Interviewer: The target is 8-oxo-dGTP diphosphatase from Magnetococcaceae: MSAGGAGKPLLLVSAALIEDAAGRVLLTQRKPRAHLPLCWEFPGGKVEAGETPEAALMREMREEVGIEIADLKPWRFVSHDYATFHLLMPLFSCRIASGEPQALDVHAVAWFERDQLRALDWPPADEPLLEALLAQ

The starting binder is a nanobody: EVQLQASGGGLVQPGGSLRLSCAASGITLSSYFVSWYRQAPGKQREVVATIGRTGNTYYQDSVEGRFTISRDMAKNTVYLQMNSLKPEDTAVYFCNADRDIYGEENYWGQGTQVTVSS

Structure prediction before any mutation:
């Protein structure tokens, strides 16, 4: 069951759950838009034609955050229905293999303690992932 | 039917204050990212302040420290307190309620004119 024909398109986005040794979570903040600036989210991006979700995530982490990631393991996925498209977003737990996170093509990147996560503003589509993460 | 009613604009002298109100019916504003935008003649509409669903607030640099966005959940209303007004704050101000970053539920109020001049 895929996007096509007269139905609305599928948007495939890969995202990363990256934790440090202290259990902090790495998040990125989108560059401001006209009406919803500065929402925090799991790092990631759109899967392009010809890419696997894993390859897209590795590419996005280099381009947006300046890191190499490794040991990608499927963790959860989001399936969320929007008016003009359907979002499918696999999340992979992974580790930083090299580099230090930098805001290369995002507004900000930062490490957060788990007790700080609920106070952030999240996209509604990401809220089930937040709940799953905090239930661990 | 969803309606956002923006009010409270007017003419003030430089250094003055105004309080804008955005009252909603048909939706519960605390479930939305609520923003005030402004548009001066010949310019693009720009975001001035946003209050997120958790109550966090965000401000454009040029207004931070002078403007305060807040909400009253009992009245289903979001406010913009504008202090130390400058001529460059002159614009039509609009409120906006947005559920998600992809614009799934995105509502606009009609504008209210703010004019700062002597």
């Amino acid at each position: 069951m895929s996007a096509g024909g007269a139905g609305k398109p599928l948007l495939l986005v890969s995202a990363a759950l990256i934790e440090d040794a202290a259990g902090r979570v790495l998040l990125t903040q989108r560059k401001p838009r006209a009406h919803l600036p500065l929402c925090w989210e799991f790092p990631g991006g759109k899967v392009e034609a010809g890419e696997t979700p894993e390859a897209a995530l590795m590419r996005e982490m280099r381009e947006e955050v300046g890191i190499e990631i490794a040991d990608l393991k499927p963790w959860r996925f989001v399936s969320h229905d929007y008016a003009t498209f359907h979002l499918l977003m696999p999340l992979f737990s992974c580790r930083i293999a090299s580099g230090e996170p930098q805001a290369l093509d995002v507004h900000a990147v930062a490490w957060f303690e788990r007790d700080q996560l609920r106070a952030l503003d999240w996209p509604p589509a990401d809220e089930p992932l937040l709940e799953a993460l905090l239930a661990q | 039917e969803v309606q956002l009613q923006a009010s409270g604009g007017g003419l003030v002298q430089p250094g003055g204050s105004l309080r804008l109100s955005c009252a909603a019916s048909g939706i519960t504003l605390s479930s939305y990212f609520v923003s005030w935008y402004r548009q001066a003649p010949g310019k693009q509409r720009e975001v001035v302040a946003t209050i997120g669903r958790t109550g966090n607030t965000y401000y454009q640099d040029s207004v931070e420290g002078r403007f305060t966005i807040s909400r009253d959940m009992a009245k289903n209303t979001v406010y913009l307190q504008m202090n130390s007004l400058k001529p460059e704050d002159t614009a039509v101000y609009f409120c906006n309620a947005d559920r998600d970053i992809y614009g799934e539920e995105n509502y606009w109020g009609q504008g209210t004119q703010v004019t700062v001049s002597s």

Where does it sit?

Designer: Mainly across the target loops around L36, Y82 and D121. All structures and binding effects here come from computation, not measurement. Numbering runs sequentially along each chain, without an antibody scheme.

Interviewer: What does the first trial, R53Y in CDR2, do?

Designer: It is expected to enhance affinity and becomes the current lead. Arginine forms a salt bridge with target E127 and a hydrogen bond to the W122 backbone. Tyrosine gives those up but adds packing against target L36, D121 and W122, which may more than compensate.

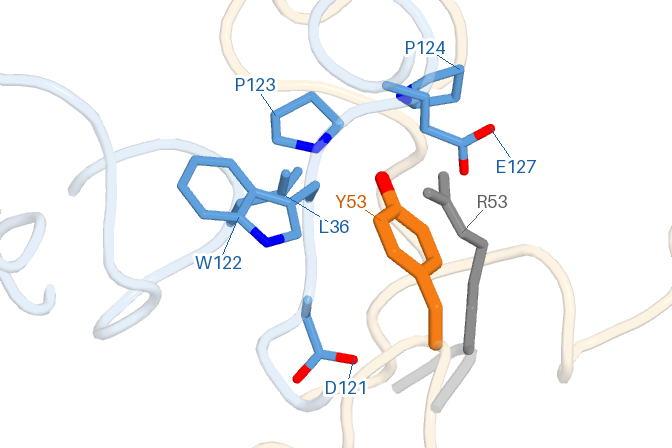
R53Y near target L36, D121, W122 and E127, with the old side chain gray, the new one orange and target residues blue. Here and below, any dashes link polar atoms that lie close in one sampled model; the text goes by what most predictions agree on, which may be fewer bonds.

Interviewer: And F33M, in CDR1?

Designer: That is expected to reduce affinity. Methionine touches the same target residues, L36, C39 and D121, though binder Y53 loses contact with W122. A rigid ring may fill this space better than a flexible chain.

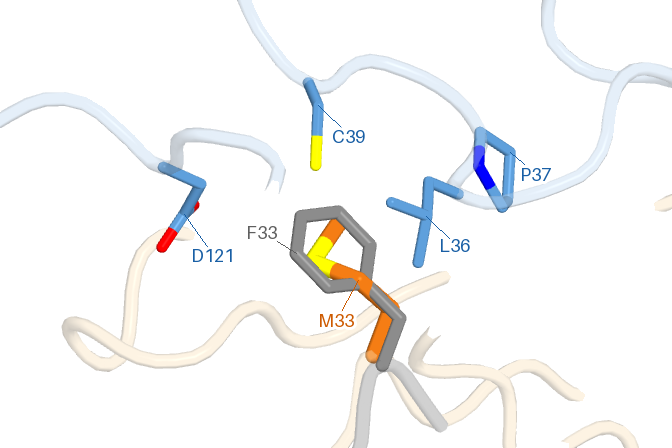
F33M beside target L36, C39 and D121.

Interviewer: What about E104D, in CDR3?

Designer: Affinity is expected to fall. Aspartate keeps the hydrogen bonds to target T84 and the A83 backbone, but the shorter side chain no longer rests against F85, a plausible cost.

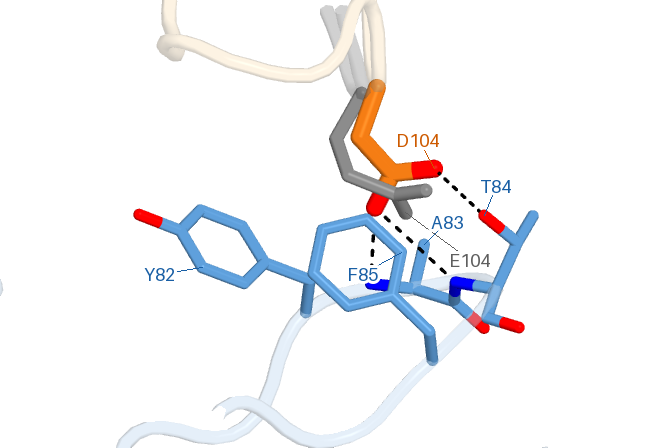
E104D with target Y82, A83, T84 and F85.

Interviewer: How does N56V fare in CDR2?

Designer: It is expected to reduce affinity. Asparagine hydrogen-bonds to target D121 and the A119 backbone. Valine has no polar side-chain group to do this and only grazes them.

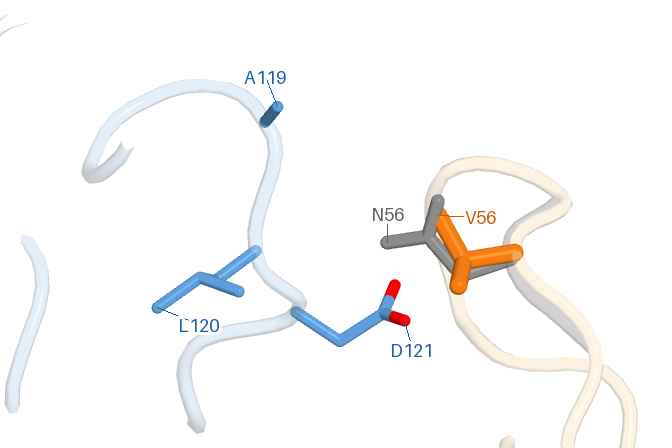
N56V near target A119 and D121.

Interviewer: And nearby Y58F?

Designer: Lower affinity is expected. The ring still lies against target L38, but removing the hydroxyl removes a hydrogen bond to D121, the likely reason.

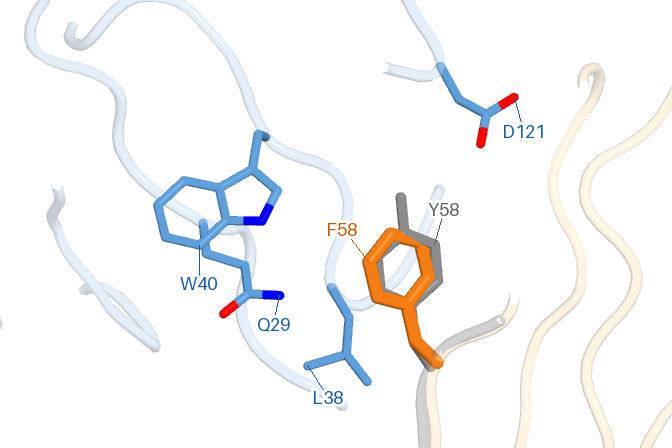
Y58F with target L38 and D121.

Interviewer: What happens with Y53I+I101E?

Designer: The pair is expected to enhance affinity and becomes the current lead. Isoleucine 53 sheds tyrosine's packing but keeps the backbone hydrogen bond to target D121. In CDR3, glutamate retains contact with target R30 and L36, adding P123 and a hydrogen bond from its backbone to R30, despite sitting near the target's acidic E41 and D126. Neither mutation can be credited alone.

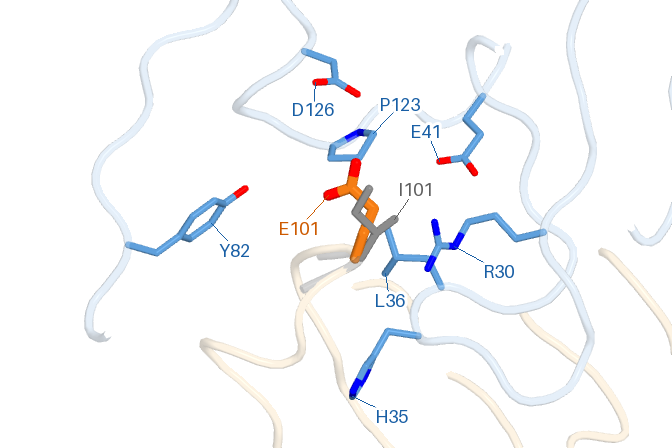
I101E among target R30, L36, E41, P123 and D126.

Interviewer: What about G103Y, in CDR3?

Designer: It is expected to reduce affinity sharply. Glycine hardly meets target H35, and tyrosine only brushes H35 and F85. Meanwhile binder D98 loses its packing on H35, and binder E104 its bond to the A83 backbone. A side chain here may distort the loop.

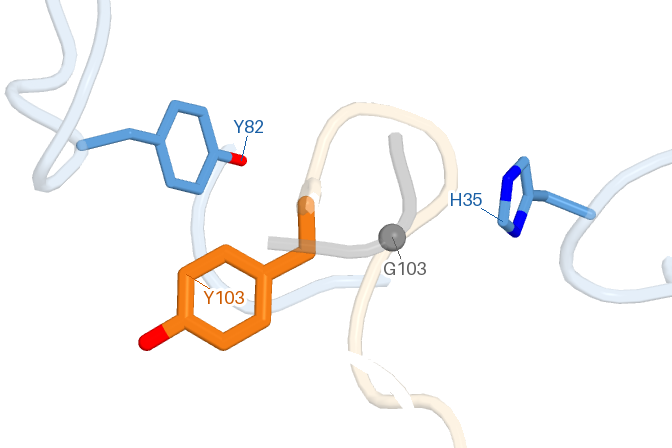
G103Y near target H35 and Y82.

Interviewer: And E101M?

Designer: The mutation is expected to reduce affinity. Methionine removes the charge near target E41 and D126 and still touches R30 and P123, but the L36 contact and the backbone bond to R30 disappear. Those losses seem to outweigh any relief from repulsion.

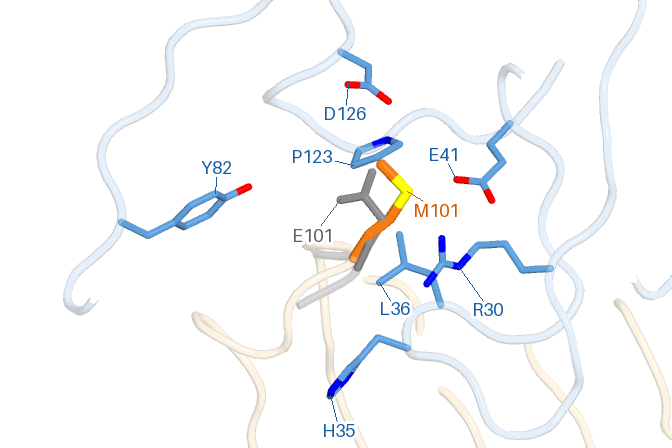
E101M among target R30, L36, E41, P123 and D126.

Interviewer: How does E104S compare?

Designer: Affinity is expected to drop. Serine stays against target Y82 and F85 but loses glutamate's hydrogen bonds to A83 and T84. Taken with the aspartate result, this suggests the position needs both reach and hydrogen bonding.

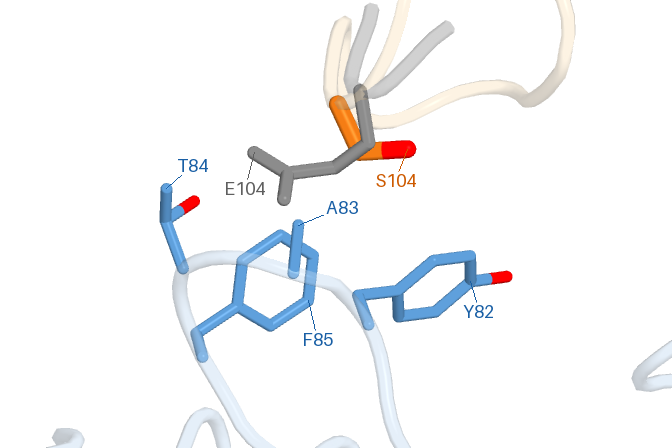
E104S with target Y82, A83, T84 and F85.

Interviewer: And D100A, also in CDR3?

Designer: It is expected to reduce affinity. Alanine keeps the contact with target Y82 and adds F85, so its own contacts offer no explanation. The cost may be indirect, since binder E101 loses its packing on target R30 and L36.

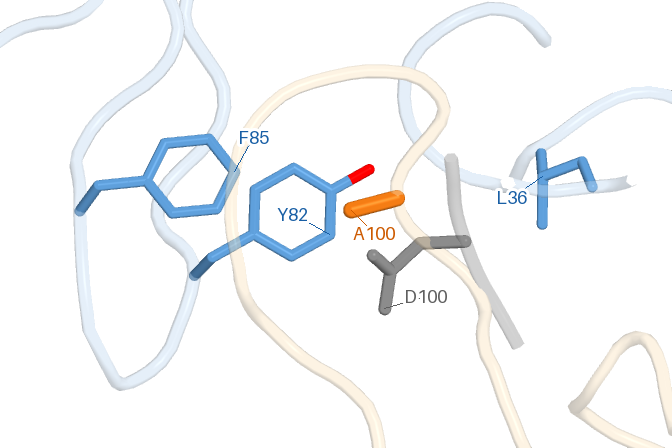
D100A near target L36, Y82 and F85.

Interviewer: What does F33I do?

Designer: A large reduction in affinity is expected. Isoleucine holds target L36 and C39 and picks up P37, but loses D121 and P123. Binder Y58 also loses its bond to D121. The ring appears to bridge these target loops in a way the branched side chain cannot.

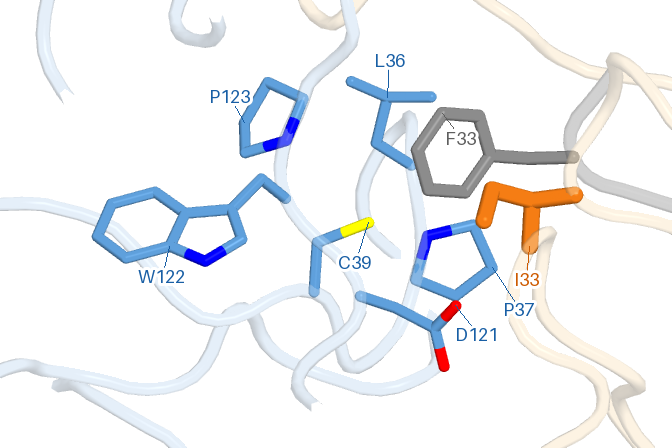
F33I with target L36, P37, C39, D121 and P123.

Interviewer: And D98H, in CDR3?

Designer: That is expected to reduce affinity. Aspartate hydrogen-bonds to target H35 and nestles against H35 and L36. Histidine bonds to the L36 backbone instead and leaves H35, apparently a poor exchange.

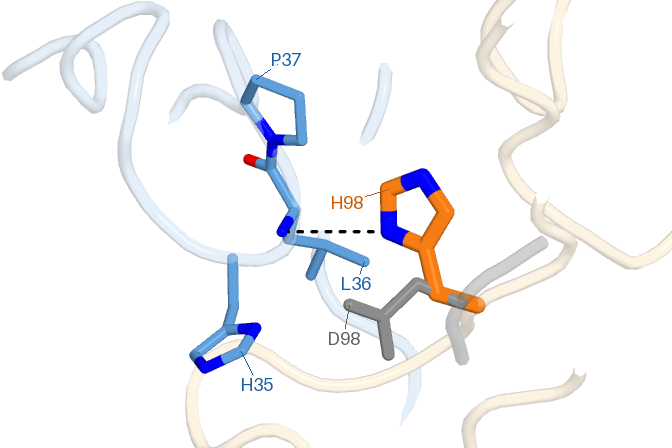
D98H beside target H35 and L36.

Interviewer: What about G103S?

Designer: Affinity is expected to fall steeply. Serine only skims target Y82. Binder E101 gains a salt bridge with target R30 but loses P123, and binder D98 again loses packing on H35. With both a small and a large replacement faring badly, the loop probably depends on glycine's backbone freedom.

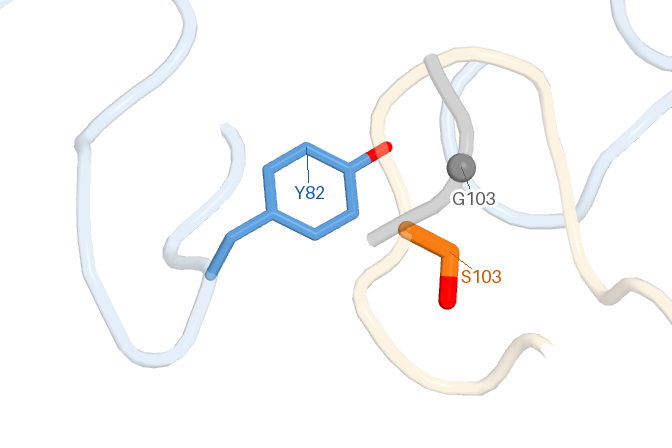
G103S near target Y82, with the old binder laid onto the new pose.

Interviewer: And F33N?

Designer: It is expected to reduce affinity. Asparagine finds a hydrogen bond to the target's P37 backbone but gives up the packing on L36, C39, D121 and P123. This largely nonpolar patch seems to suit the aromatic ring.

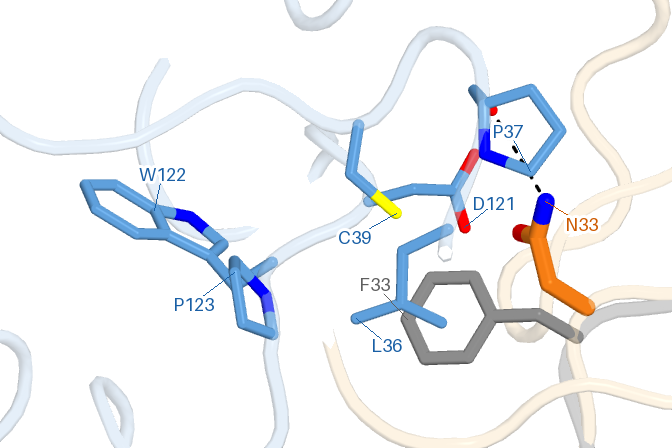
F33N with target L36, P37, C39, D121 and P123.

Interviewer: How does E101D fare?

Designer: It is expected to reduce affinity greatly. Aspartate forms a salt bridge with target R30, but loses the backbone bond to it and the packing against R30, L36 and P123. Glutamate's fit evidently matters beyond its charge.

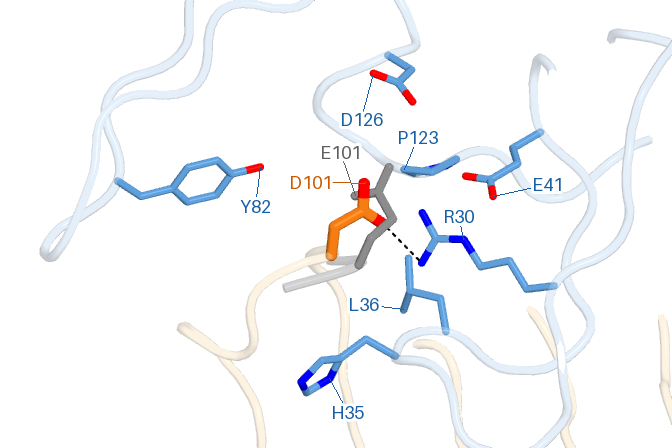
E101D among target R30, L36 and P123.

Interviewer: What about T50M, in CDR2?

Designer: Affinity is expected to stay about the same. Threonine's hydrogen bond to the target's P37 backbone gives way to packing against P37 and C39, seemingly an even trade. The current lead keeps threonine.

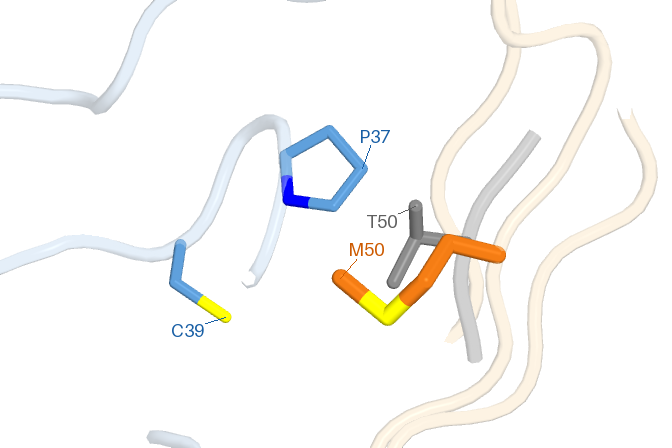
T50M beside target P37 and C39.

Interviewer: And I53G+E101G?

Designer: Together they are expected to reduce affinity markedly. Position 53 keeps its backbone bond to target D121, while glycine 101 loses the bond to R30 and has only glancing contact with R30, H35 and L36. That points toward position 101, but paired mutations cannot settle it, and both glycines may loosen their loops.

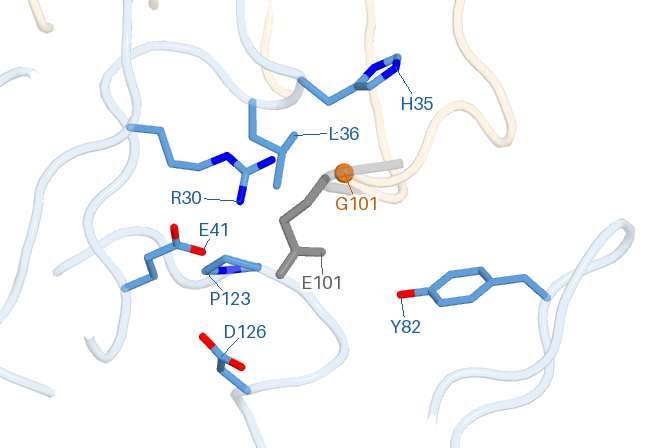
E101G near target R30, H35 and L36.

Interviewer: What does T54A do in CDR2?

Designer: It is expected to enhance affinity and becomes the current lead. Threonine's side-chain hydrogen bonds to target A119 and D121 go, but the backbone bond and packing with D121 remain, and binder G55 adds its own backbone bond to D121. The smaller side chain may let the loop settle around that aspartate.

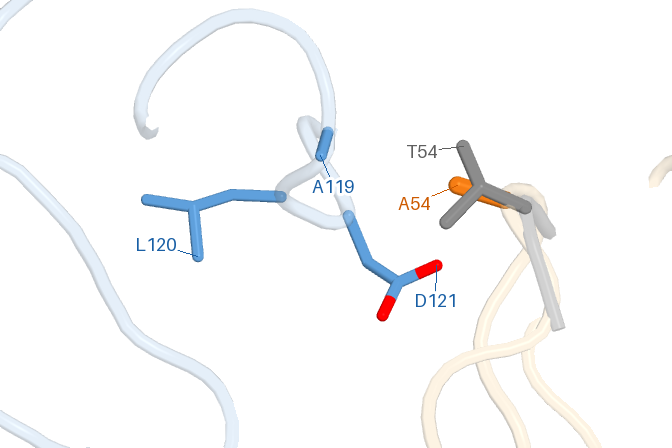
T54A beside target A119 and D121.

Interviewer: Which design is best overall?

Designer: The one carrying R53I+T54A+I101E relative to the start. It has a confidently modelled interface and is expected to enhance affinity greatly over the starting nanobody. Its sequence is: EVQLQASGGGLVQPGGSLRLSCAASGITLSSYFVSWYRQAPGKQREVVATIGIAGNTYYQDSVEGRFTISRDMAKNTVYLQMNSLKPEDTAVYFCNADRDEYGEENYWGQGTQVTVSS

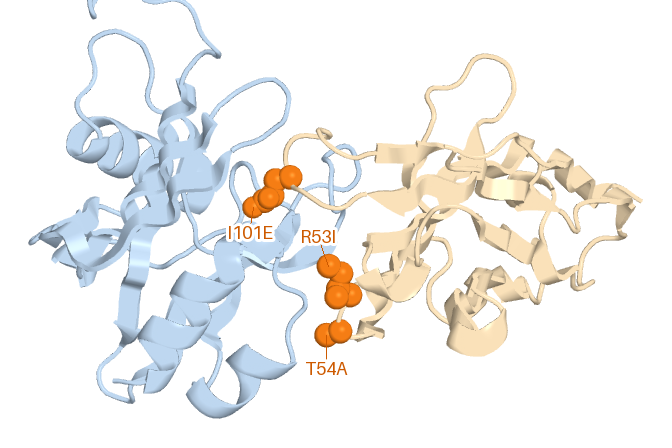
The whole final complex, with the target pale blue, the binder pale orange and side chains that differ from the start as orange spheres.

Interviewer: So what does this target want from a binder?

Designer: The predictions favor surrounding target D121 with hydrogen bonds, from the binder backbone at 53 to 55 and the side chains of N56 and Y58, with a small alanine at 54. They favor phenylalanine at binder position 33, spanning target L36, C39 and P123.

In CDR3, they favor D98 against target H35, D100 against Y82, glycine at 103, and full-length glutamates at 101 and 104, the former against target R30, L36 and P123 and the latter along Y82 to F85. Binder position 50 accepts threonine or methionine.

They argue against removing the ring at 33, stripping the polar groups from 56 or 58, shortening either glutamate, or adding a side chain at 103. A new salt bridge or hydrogen bond is a doubtful gain here when it costs close packing.